Designing a minibinder against leucine-rich repeat-containing protein 51

The target is isoform 6 of leucine-rich repeat-containing protein 51, from tetrapods, and the sequence used here may be a single domain of it. The binding site comprises a short strand, the loops on either side and part of a helix.

Target sequence: MVEFQPSVTDLVNEEPRTGLRPLKRSKSGKSLTQSLWLNNNVLNDLRDFNQVASQLLEHPENLAWIDLSFNDLTSIDPVLTTFFNLSVLYLHGNSIQRLGEVNKLAVLPRLRSLTLHGNPMEEEKGYRQYVLCTLSRITTFDFSGVTKADRTTAEVWKRMNIKPKKAWTKQNTL

The starting minibinder, 63 residues long: SEFDVITLPFPASISPEELERQVSEIHKAWQERAKRENLRVFVALLLDPDGSAFLAIITVPLN

Structure prediction before any mutation:
Amino acid sequence: MVEFQPSVTDLVNEEPRTGLRPLKRSKSGKSLTQSLWLNNNVLNDLRDFNQVASQLLEHPENLAWIDLSFNDLTSIDPVLTTFFNLSVLYLHGNSIQRLGEVNKLAVLPRLRSLTLHGNPMEEEKGYRQYVLCTLSRITTFDFSGVTKADRTTAEVWKRMNIKPKKAWTKQNTL
Amino acid sequence: SEFDVITLPFPASISPEELERQVSEIHKAWQERAKRENLRVFVALLLDPDGSAFLAIITVPLN
């Protein structure tokens, strides 16, 4: 469910410019932006992603916003976790198959906005609850704000559906 | 390196509708070229801190 989505149009209109201004670039000619819009690129993997970011950005380590929506990705590539300042990640409209892929994103300390709708994993039972349980820091999921009630519902769902393992494995190895 | 990079800045006065139209046309043209030339292509939109936008097209040979 998507309530709203920012567009390229919205970004262009935030601070209109008139006349001729030089583009702000680093000494090397790379951009100082912290966002990378790669939506609609038909990517099926993220091979070369670090090299692309390094070609375009003076400070790829500062990348805070990545839009990879509407590609053909089948998994969440661990390369995304190397961007420790990442705050916004859009992955909607891909071919990501399993809820467990979300576990890879749990190490990102500043991730607050994520989209995953329109992937096969959305059809799994407990989709929203699983993501919210796994990613306790996000405040927006699928363009919808995460409420305290949502967190409570996800915690109840976890207790009913994700049982802790008993010490059975320890007993079997004796 | 083997990356070929082309950048296209947009005037600050560009309308949102015209920007979207141009981005769509450029994206389509480069996807077709990438198939023909056996290239991996990234069409990236970047927004600089002053609010200006530009499109970067990065091609990487597949072989």

All structures and binding effects described here are predicted by computation, and none is measured. In the starting model, the binder's second strand runs along the site, making backbone hydrogen bonds with target T33, W37 and N41. Each mutant is built on the best design so far, called the working design, and ranked against it.

Does F54H help, hurt or leave binding alone? It is predicted to be neutral. F54, on the binder's third strand, rests against target S31, while the smaller, more polar histidine only grazes it. The phenylalanine contact apparently adds little, and the starting sequence remains the working design.

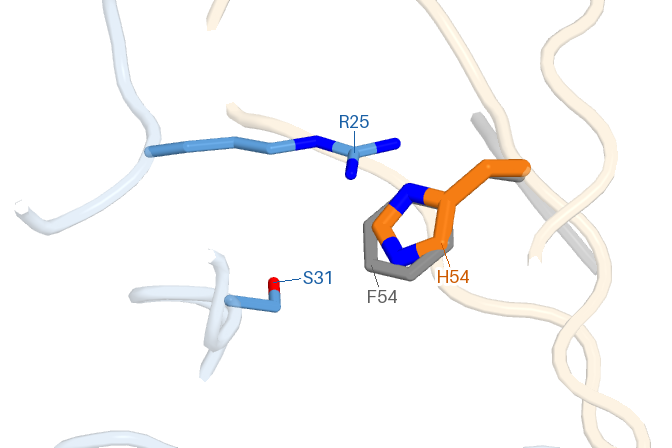
F54H near target R25 and S31, with the old binder laid onto the new pose, the old side chain gray, the new one orange and target residues blue. Here and below, any dashes link polar atoms that lie close in one sampled model; only those that persist from model to model count as bonds in the text.

Is binder D48Y a gain-of-affinity substitution? No, it reduces predicted affinity. The aspartate, on the second strand, hydrogen-bonds to target S31. Tyrosine keeps that bond and adds packing against target K24 and T33, but the pose shifts, separating binder L46 from target L56 and binder P49 from target L32. In this setting, accommodating the ring seems to cost more than it returns, and the substitution is not kept.

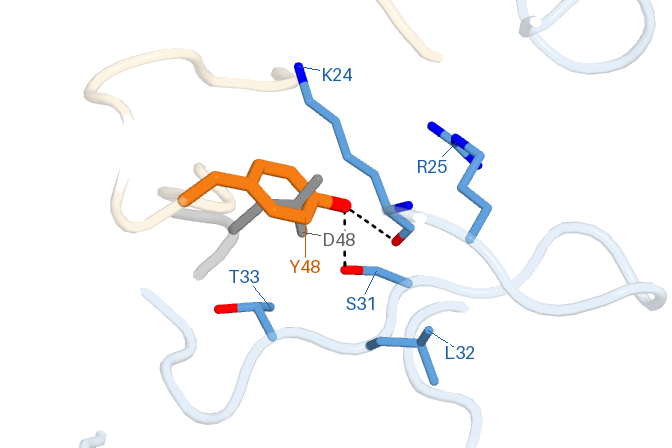
D48Y among target K24, R25, S31, L32 and T33, with the old binder overlaid on the new pose.

Is L47P positive, negative or null for affinity? Positive, according to the prediction. Binder L47, on the second strand, touches target L11 and makes a backbone hydrogen bond to target T33. Proline preserves the bond and lies against target S35 and W37 instead. The pose shifts, bringing binder D48, D50 and S52 to target K24 through packing, a salt bridge and a hydrogen bond, respectively, while binder P49 leaves target L32. Proline restricts the backbone and often sits well against aromatic rings, so both the local fit and the new pose may contribute. L47P enters the working design.

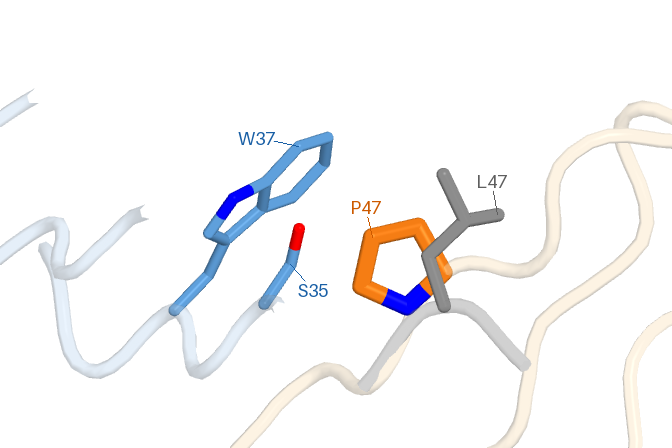
L47P beside target S35 and W37, with the old binder overlaid on the new pose.

True or false: would H27R boost affinity for the target? True, modelled affinity goes up. Binder H27, on the helix, contacts target N40 and N41 and hydrogen-bonds to the N40 backbone. Arginine gives up the N41 contact but bonds to the backbones of both target N39 and N40. The benefit could come from removing an awkwardly fitting histidine ring as much as from anything arginine adds. H27R is carried forward.

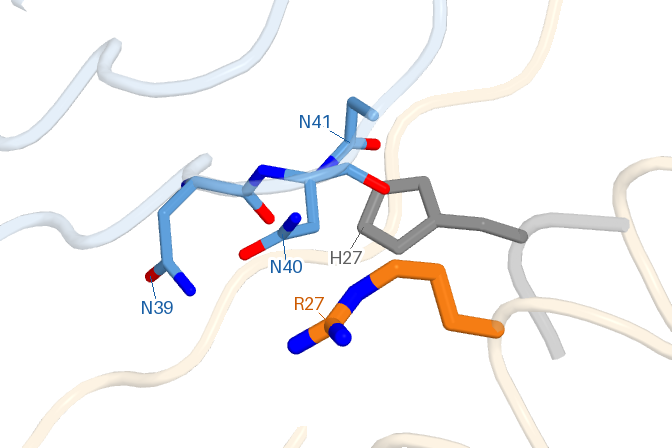
H27R beside target N39, N40 and N41.

For binding, is A29S an upgrade or a downgrade? Neither; it is a predicted sideways move. Neither alanine nor serine makes a lasting target contact from this position on the binder's helix, so the added hydroxyl has no evident partner there. The working design keeps alanine.

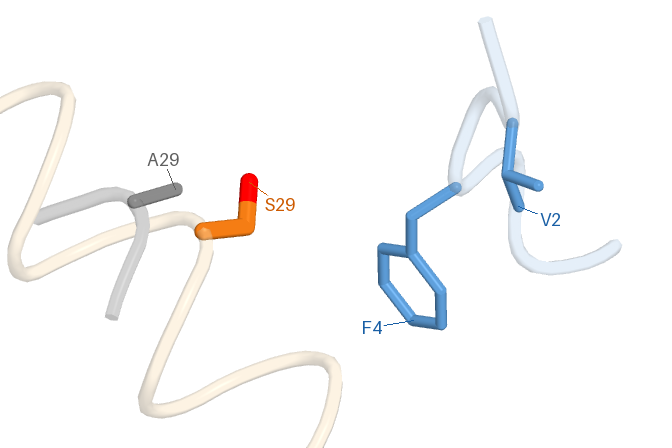
A29S with target V2 and F4.

Is R33Y helpful, harmful or neutral? Neutral, as computed. This binder helix position has no persistent target contact with either side chain. Binder F54 loses its contact with target S31, again at little apparent cost. The substitution is set aside.

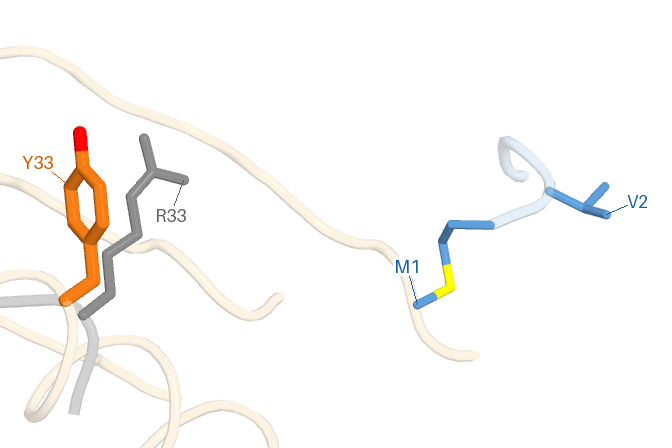
R33Y with target M1 and V2.

Does E25D bring a gain in affinity? No, predicted affinity is essentially unchanged. Shortening this acidic side chain on the binder's helix preserves its charge, and neither version steadily engages the target. The pose shifts and binder F54 parts from target S31 without a clear effect, so E25 stays.

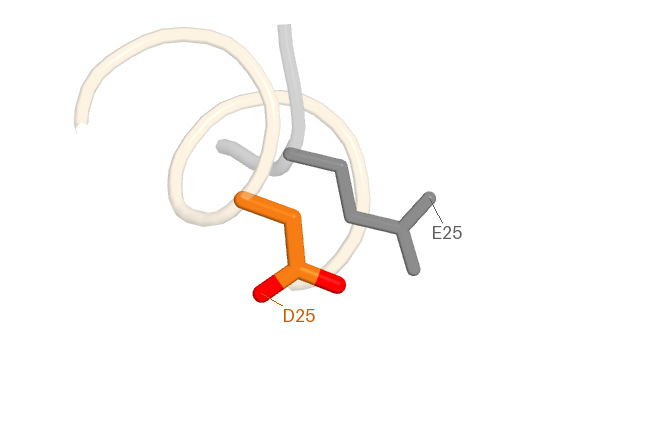
E25D, with no target residue near enough to be drawn.

With P47 and R27 now in the binder, is D48Y positive, negative or null for affinity? Most likely null, by the prediction. Binder D48 now lies against target K24. Tyrosine contacts target K24 and T33 and hydrogen-bonds to target S31 and the K24 backbone, yet these additions bring no net gain and it is not adopted. Its earlier penalty has disappeared, which suggests that its effect depends on the surrounding sequence and pose.

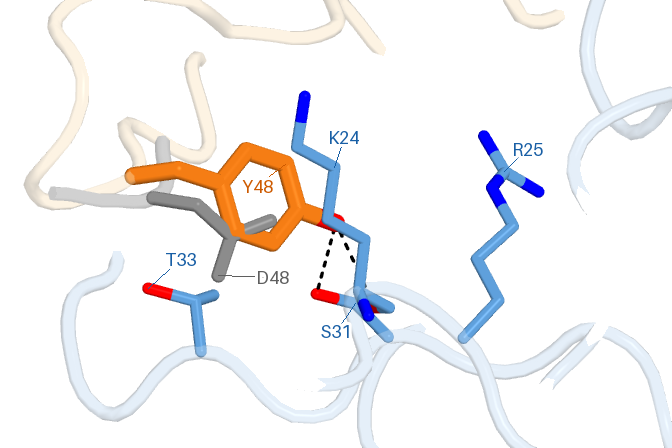
D48Y among target K24, R25, S31 and T33.

Is it true that R33K would raise affinity? False; expected affinity stays level. Binder R33 has no stable target contact, and lysine keeps the positive charge while only brushing target V2. As with tyrosine, the position seems to matter little, and the working design is unchanged.

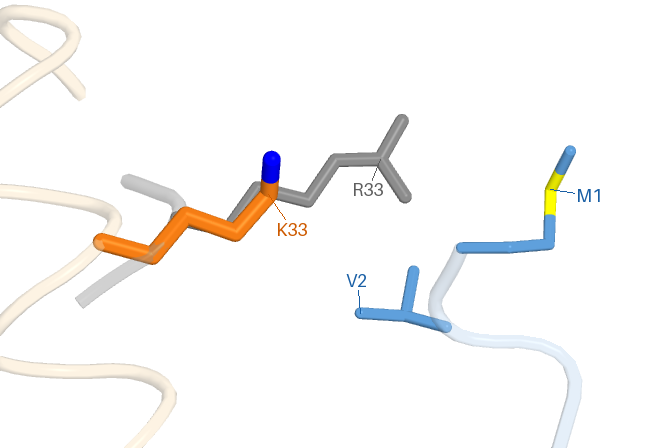
R33K with target M1 and V2.

Is A44D an upgrade or a downgrade for binding? A large predicted downgrade. Binder A44, midway along the second strand, sits against target L38. With aspartate, the complex cannot be modelled with confidence, so no new contacts can be described. A likely cause is the cost of burying a charge against a hydrophobic surface. Alanine stays.

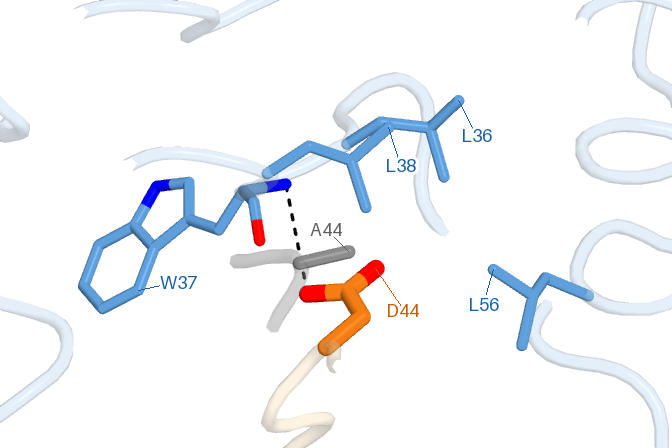
A44D with target L36, W37, L38 and L56.

Do L8S and R40Q together help, hurt or make no difference? They are predicted to hurt. Binder R40, on the second strand, forms salt bridges with target D45 and D48 and hydrogen-bonds to the backbones of target D45 and R47, despite the like charge of R47. Glutamine loses all this and only skims target L43. On the binder's first strand, S8 gains a contact with target L11 that leucine lacked. The pose shifts, adding contacts near the target's N terminus but breaking others, including the salt bridge from binder D50 to target K24. Losing the arginine is a plausible cause, although the two substitutions are not tested separately. Neither is kept.

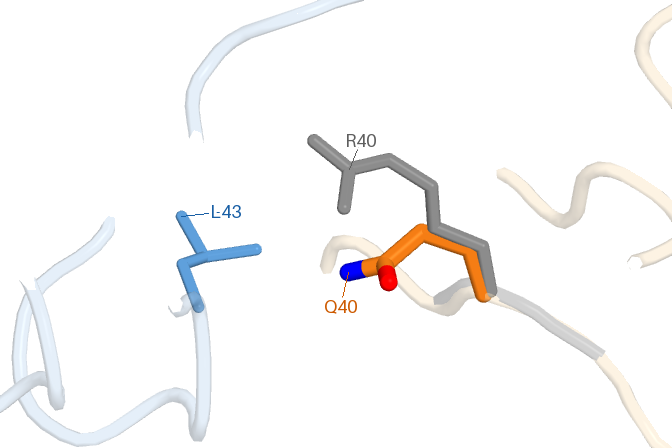
R40Q near target L43, with the old binder overlaid on the new pose.

Is binder D48Y combined with F54D a gain for affinity? Yes, computed affinity improves. Tyrosine retains the aspartate's contact with target K24, adds one with target T33 and hydrogen-bonds to target S31. Binder F54 had been lying against target R25 and S31, and its replacement forms a salt bridge with R25. Because D48Y alone is neutral in this same background, the new charge pair probably makes the difference, though whether it needs the tyrosine is unknown. Both substitutions join the working design.

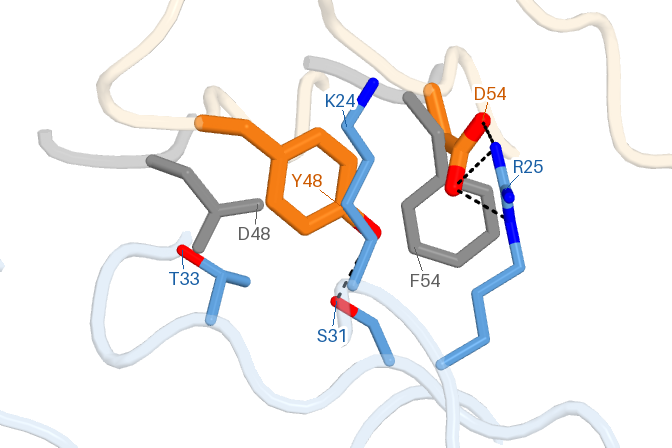
D48Y and F54D with target K24, R25, S31 and T33.

Is the pair A44L and A56I positive, negative or null for affinity? Negative, the prediction says. Binder A44 touches target L38, and leucine extends to target L36 and L56 as well. On the third strand, binder I56 meets target L56 just as alanine does. Meanwhile, binder F42 loses contact with target D48. The two larger side chains may overfill a snug interface, though neither can be blamed individually. Both alanines remain.

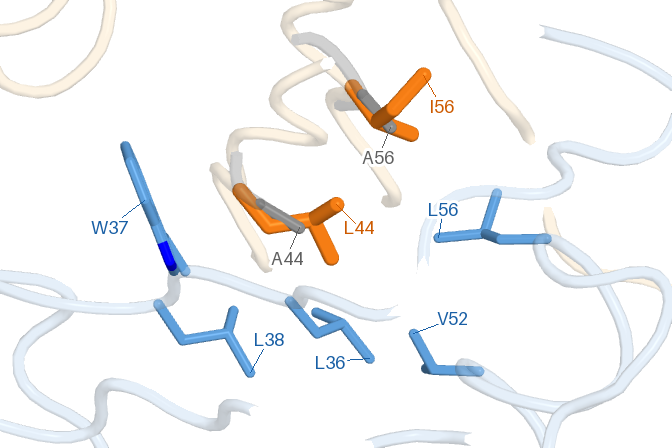
A44L and A56I with target L36, W37, L38, V52 and L56.

True or false: would V43H with Y48W boost affinity? False; predicted affinity falls sharply. Binder position 43 keeps its backbone hydrogen bond to target N41. Tryptophan still touches target K24 and S31 but lacks the tyrosine's hydrogen bond to S31 and its contact with target T33. The binder shifts, gaining contacts with target V8, L11 and V12, while binder L46 leaves target T33 and L36 and binder Q31 loses its bond to target N40. The bulkier ring, the loss of a strand-favoring valine or both may disturb the fit. The mutant is dropped.

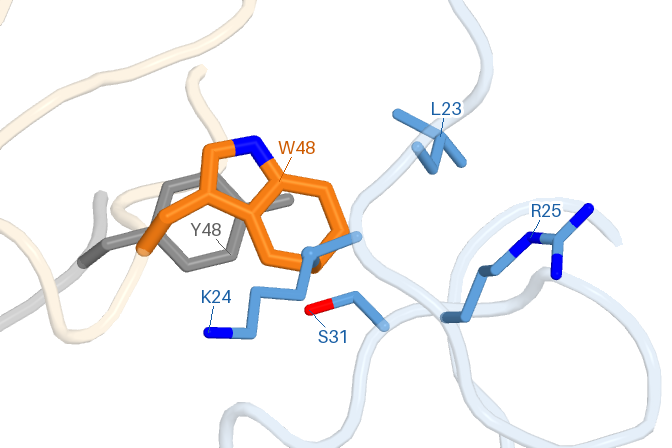
Y48W near target L23, K24, R25 and S31, with the old binder overlaid on the new pose.

Does V60I upgrade or downgrade binding? Neither; modelled binding is about the same. Binder V60, on the third strand, hardly reaches target D48. The longer isoleucine makes fuller contact, but binder F3 loses its own contact with that residue, so one may simply replace the other. Valine is retained.

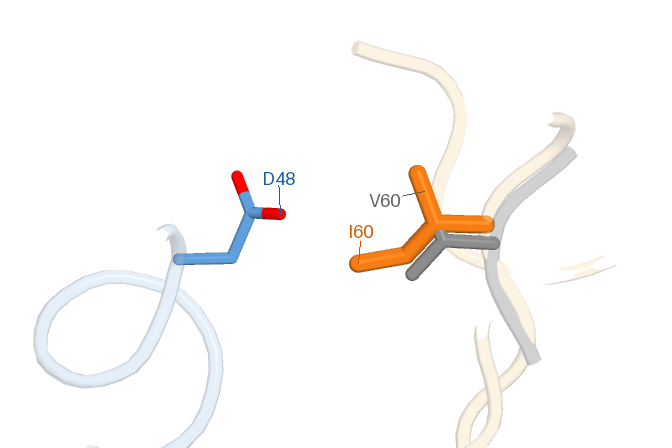
V60I beside target D48.

Would R27T help, hurt or be neutral? It is expected to be neutral. In the working design, binder R27 touches target N40 and bonds to its backbone, with the earlier bond to target N39 no longer present. Threonine scarcely reaches N40 yet does about as well, suggesting that the arginine's charge and hydrogen bond are dispensable. With no gain from the change, R27 stays.

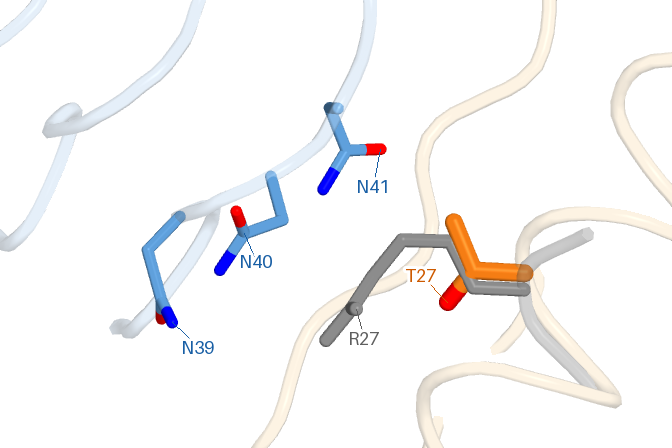
R27T beside target N39, N40 and N41.

Do F42Y and L46R together increase affinity? No, they lower it in the prediction. Binder F42 nestles against target L38, L43, D48 and V52, and tyrosine keeps these contacts while adding a hydrogen bond to that aspartate. Binder L46 lies against target T33 and L36. Arginine also reaches target S31 and L56, bonding to the L56 backbone, but places a positive charge near target R25. Elsewhere, binder R40 loses its contacts with target R47, and binder F3 leaves target D48. Charge repulsion or added polarity on a hydrophobic surface could explain the decline, but neither substitution is isolated. Both are discarded.

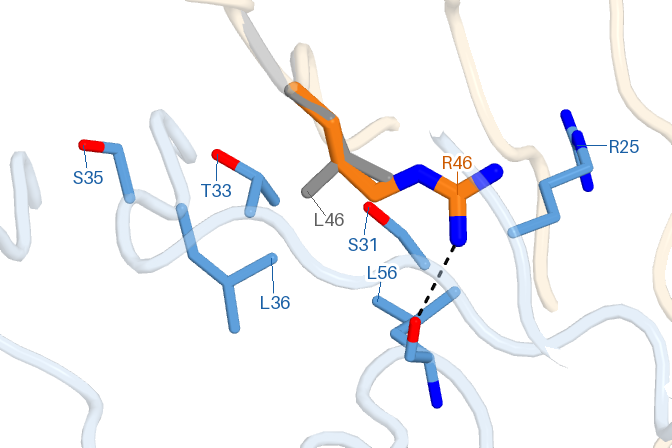
L46R among target R25, S31, T33, L36 and L56, with the old binder overlaid on the new pose.

Is F42S with D54R positive, negative or null for affinity? Strongly negative, as modelled. Serine gives up the phenylalanine's broad packing and only grazes target N41 and L43. Arginine replaces the salt bridge to target R25 with a contact between like charges. The pose shifts, and although binder V5 meets target Q55, binder Q31 and R40 lose hydrogen bonds to the target backbone. Lost packing and repulsion are both plausible causes, in unknown proportions. The working design is unchanged.

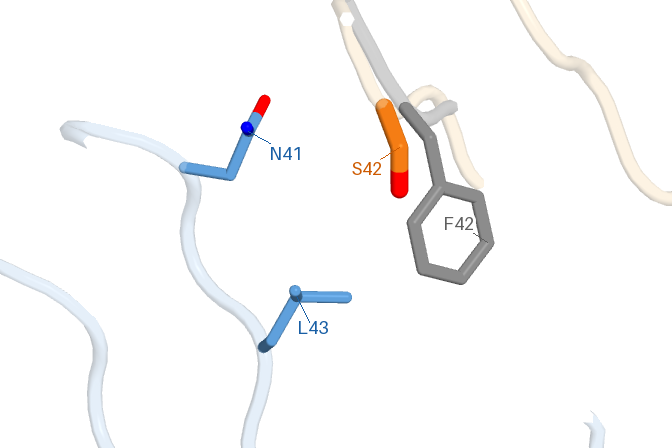
F42S near target N41 and L43, with the old binder overlaid on the new pose.

For binding, is R27N an upgrade or a downgrade? Neither; the prediction is a sideways move. Asparagine keeps the hydrogen bond to the target N40 backbone without the arginine's packing. Binder Q31 trades its contacts with target N40 and V42 for a hydrogen bond to target N41. Binder position 27 appears to accept several polar side chains, and arginine is retained.

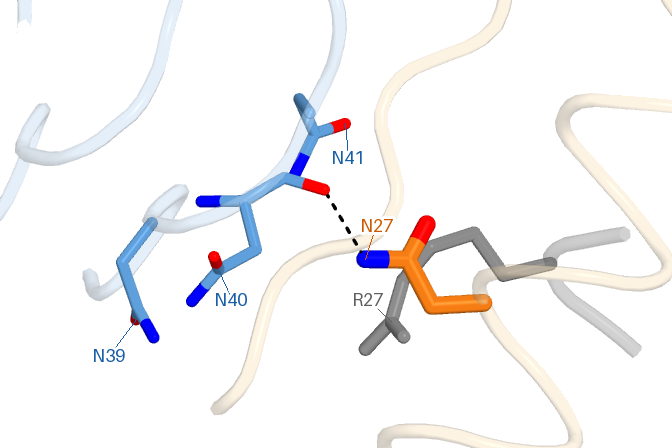
R27N beside target N39, N40 and N41.

The best design overall carries H27R, L47P, D48Y and F54D. It ranks far above the starting design in predicted binding, and its interface is modelled with confidence.

Final sequence: SEFDVITLPFPASISPEELERQVSEIRKAWQERAKRENLRVFVALLPYPDGSADLAIITVPLN

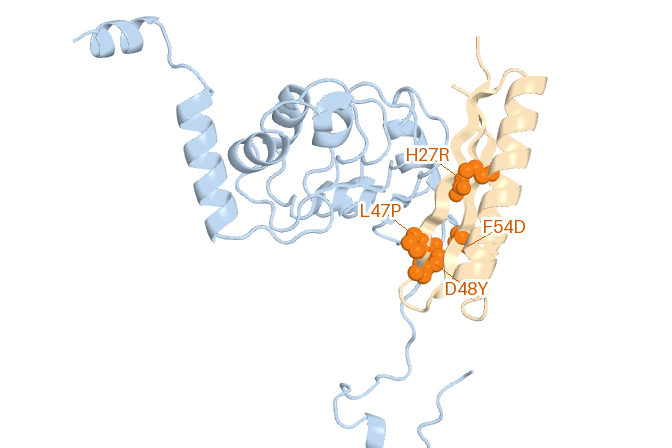
The final complex, with the target pale blue, the binder pale orange and the side chains that differ from the start shown as orange spheres.

The predictions favor a binder whose second strand makes backbone hydrogen bonds to target N41, W37 and T33 through binder positions 43, 45 and 47, with proline at 47 lying against target S35 and W37. Alongside it, they favor closely fitted nonpolar side chains over target L36, L38, L43, V52 and L56. The binder supplies an aromatic ring at 42, small alanines at 44 and 56, and leucine at 46. Binder F3 and I58 add packing, though neither is varied.

Around this core, the predictions favor complementary charges, with binder R40 facing target D45 and D48, binder D50 facing target K24, and binder D54 facing target R25. Tyrosine at binder position 48 is part of a gain only when paired with D54. At binder position 27, arginine ranks above histidine, and threonine or asparagine serves about as well as arginine. The substitutions tried at binder positions 25, 29, 33 and 60 make little difference.

The clearest thing to avoid, on these predictions, is an acidic residue at binder position 44. The paired substitutions also argue, with less certainty about each member, against enlarging binder positions 44 and 56 together, removing the charge at 40, putting polar groups at 42, combining histidine at 43 with tryptophan at 48, or bringing a positive charge toward target R25 from binder position 46 or 54.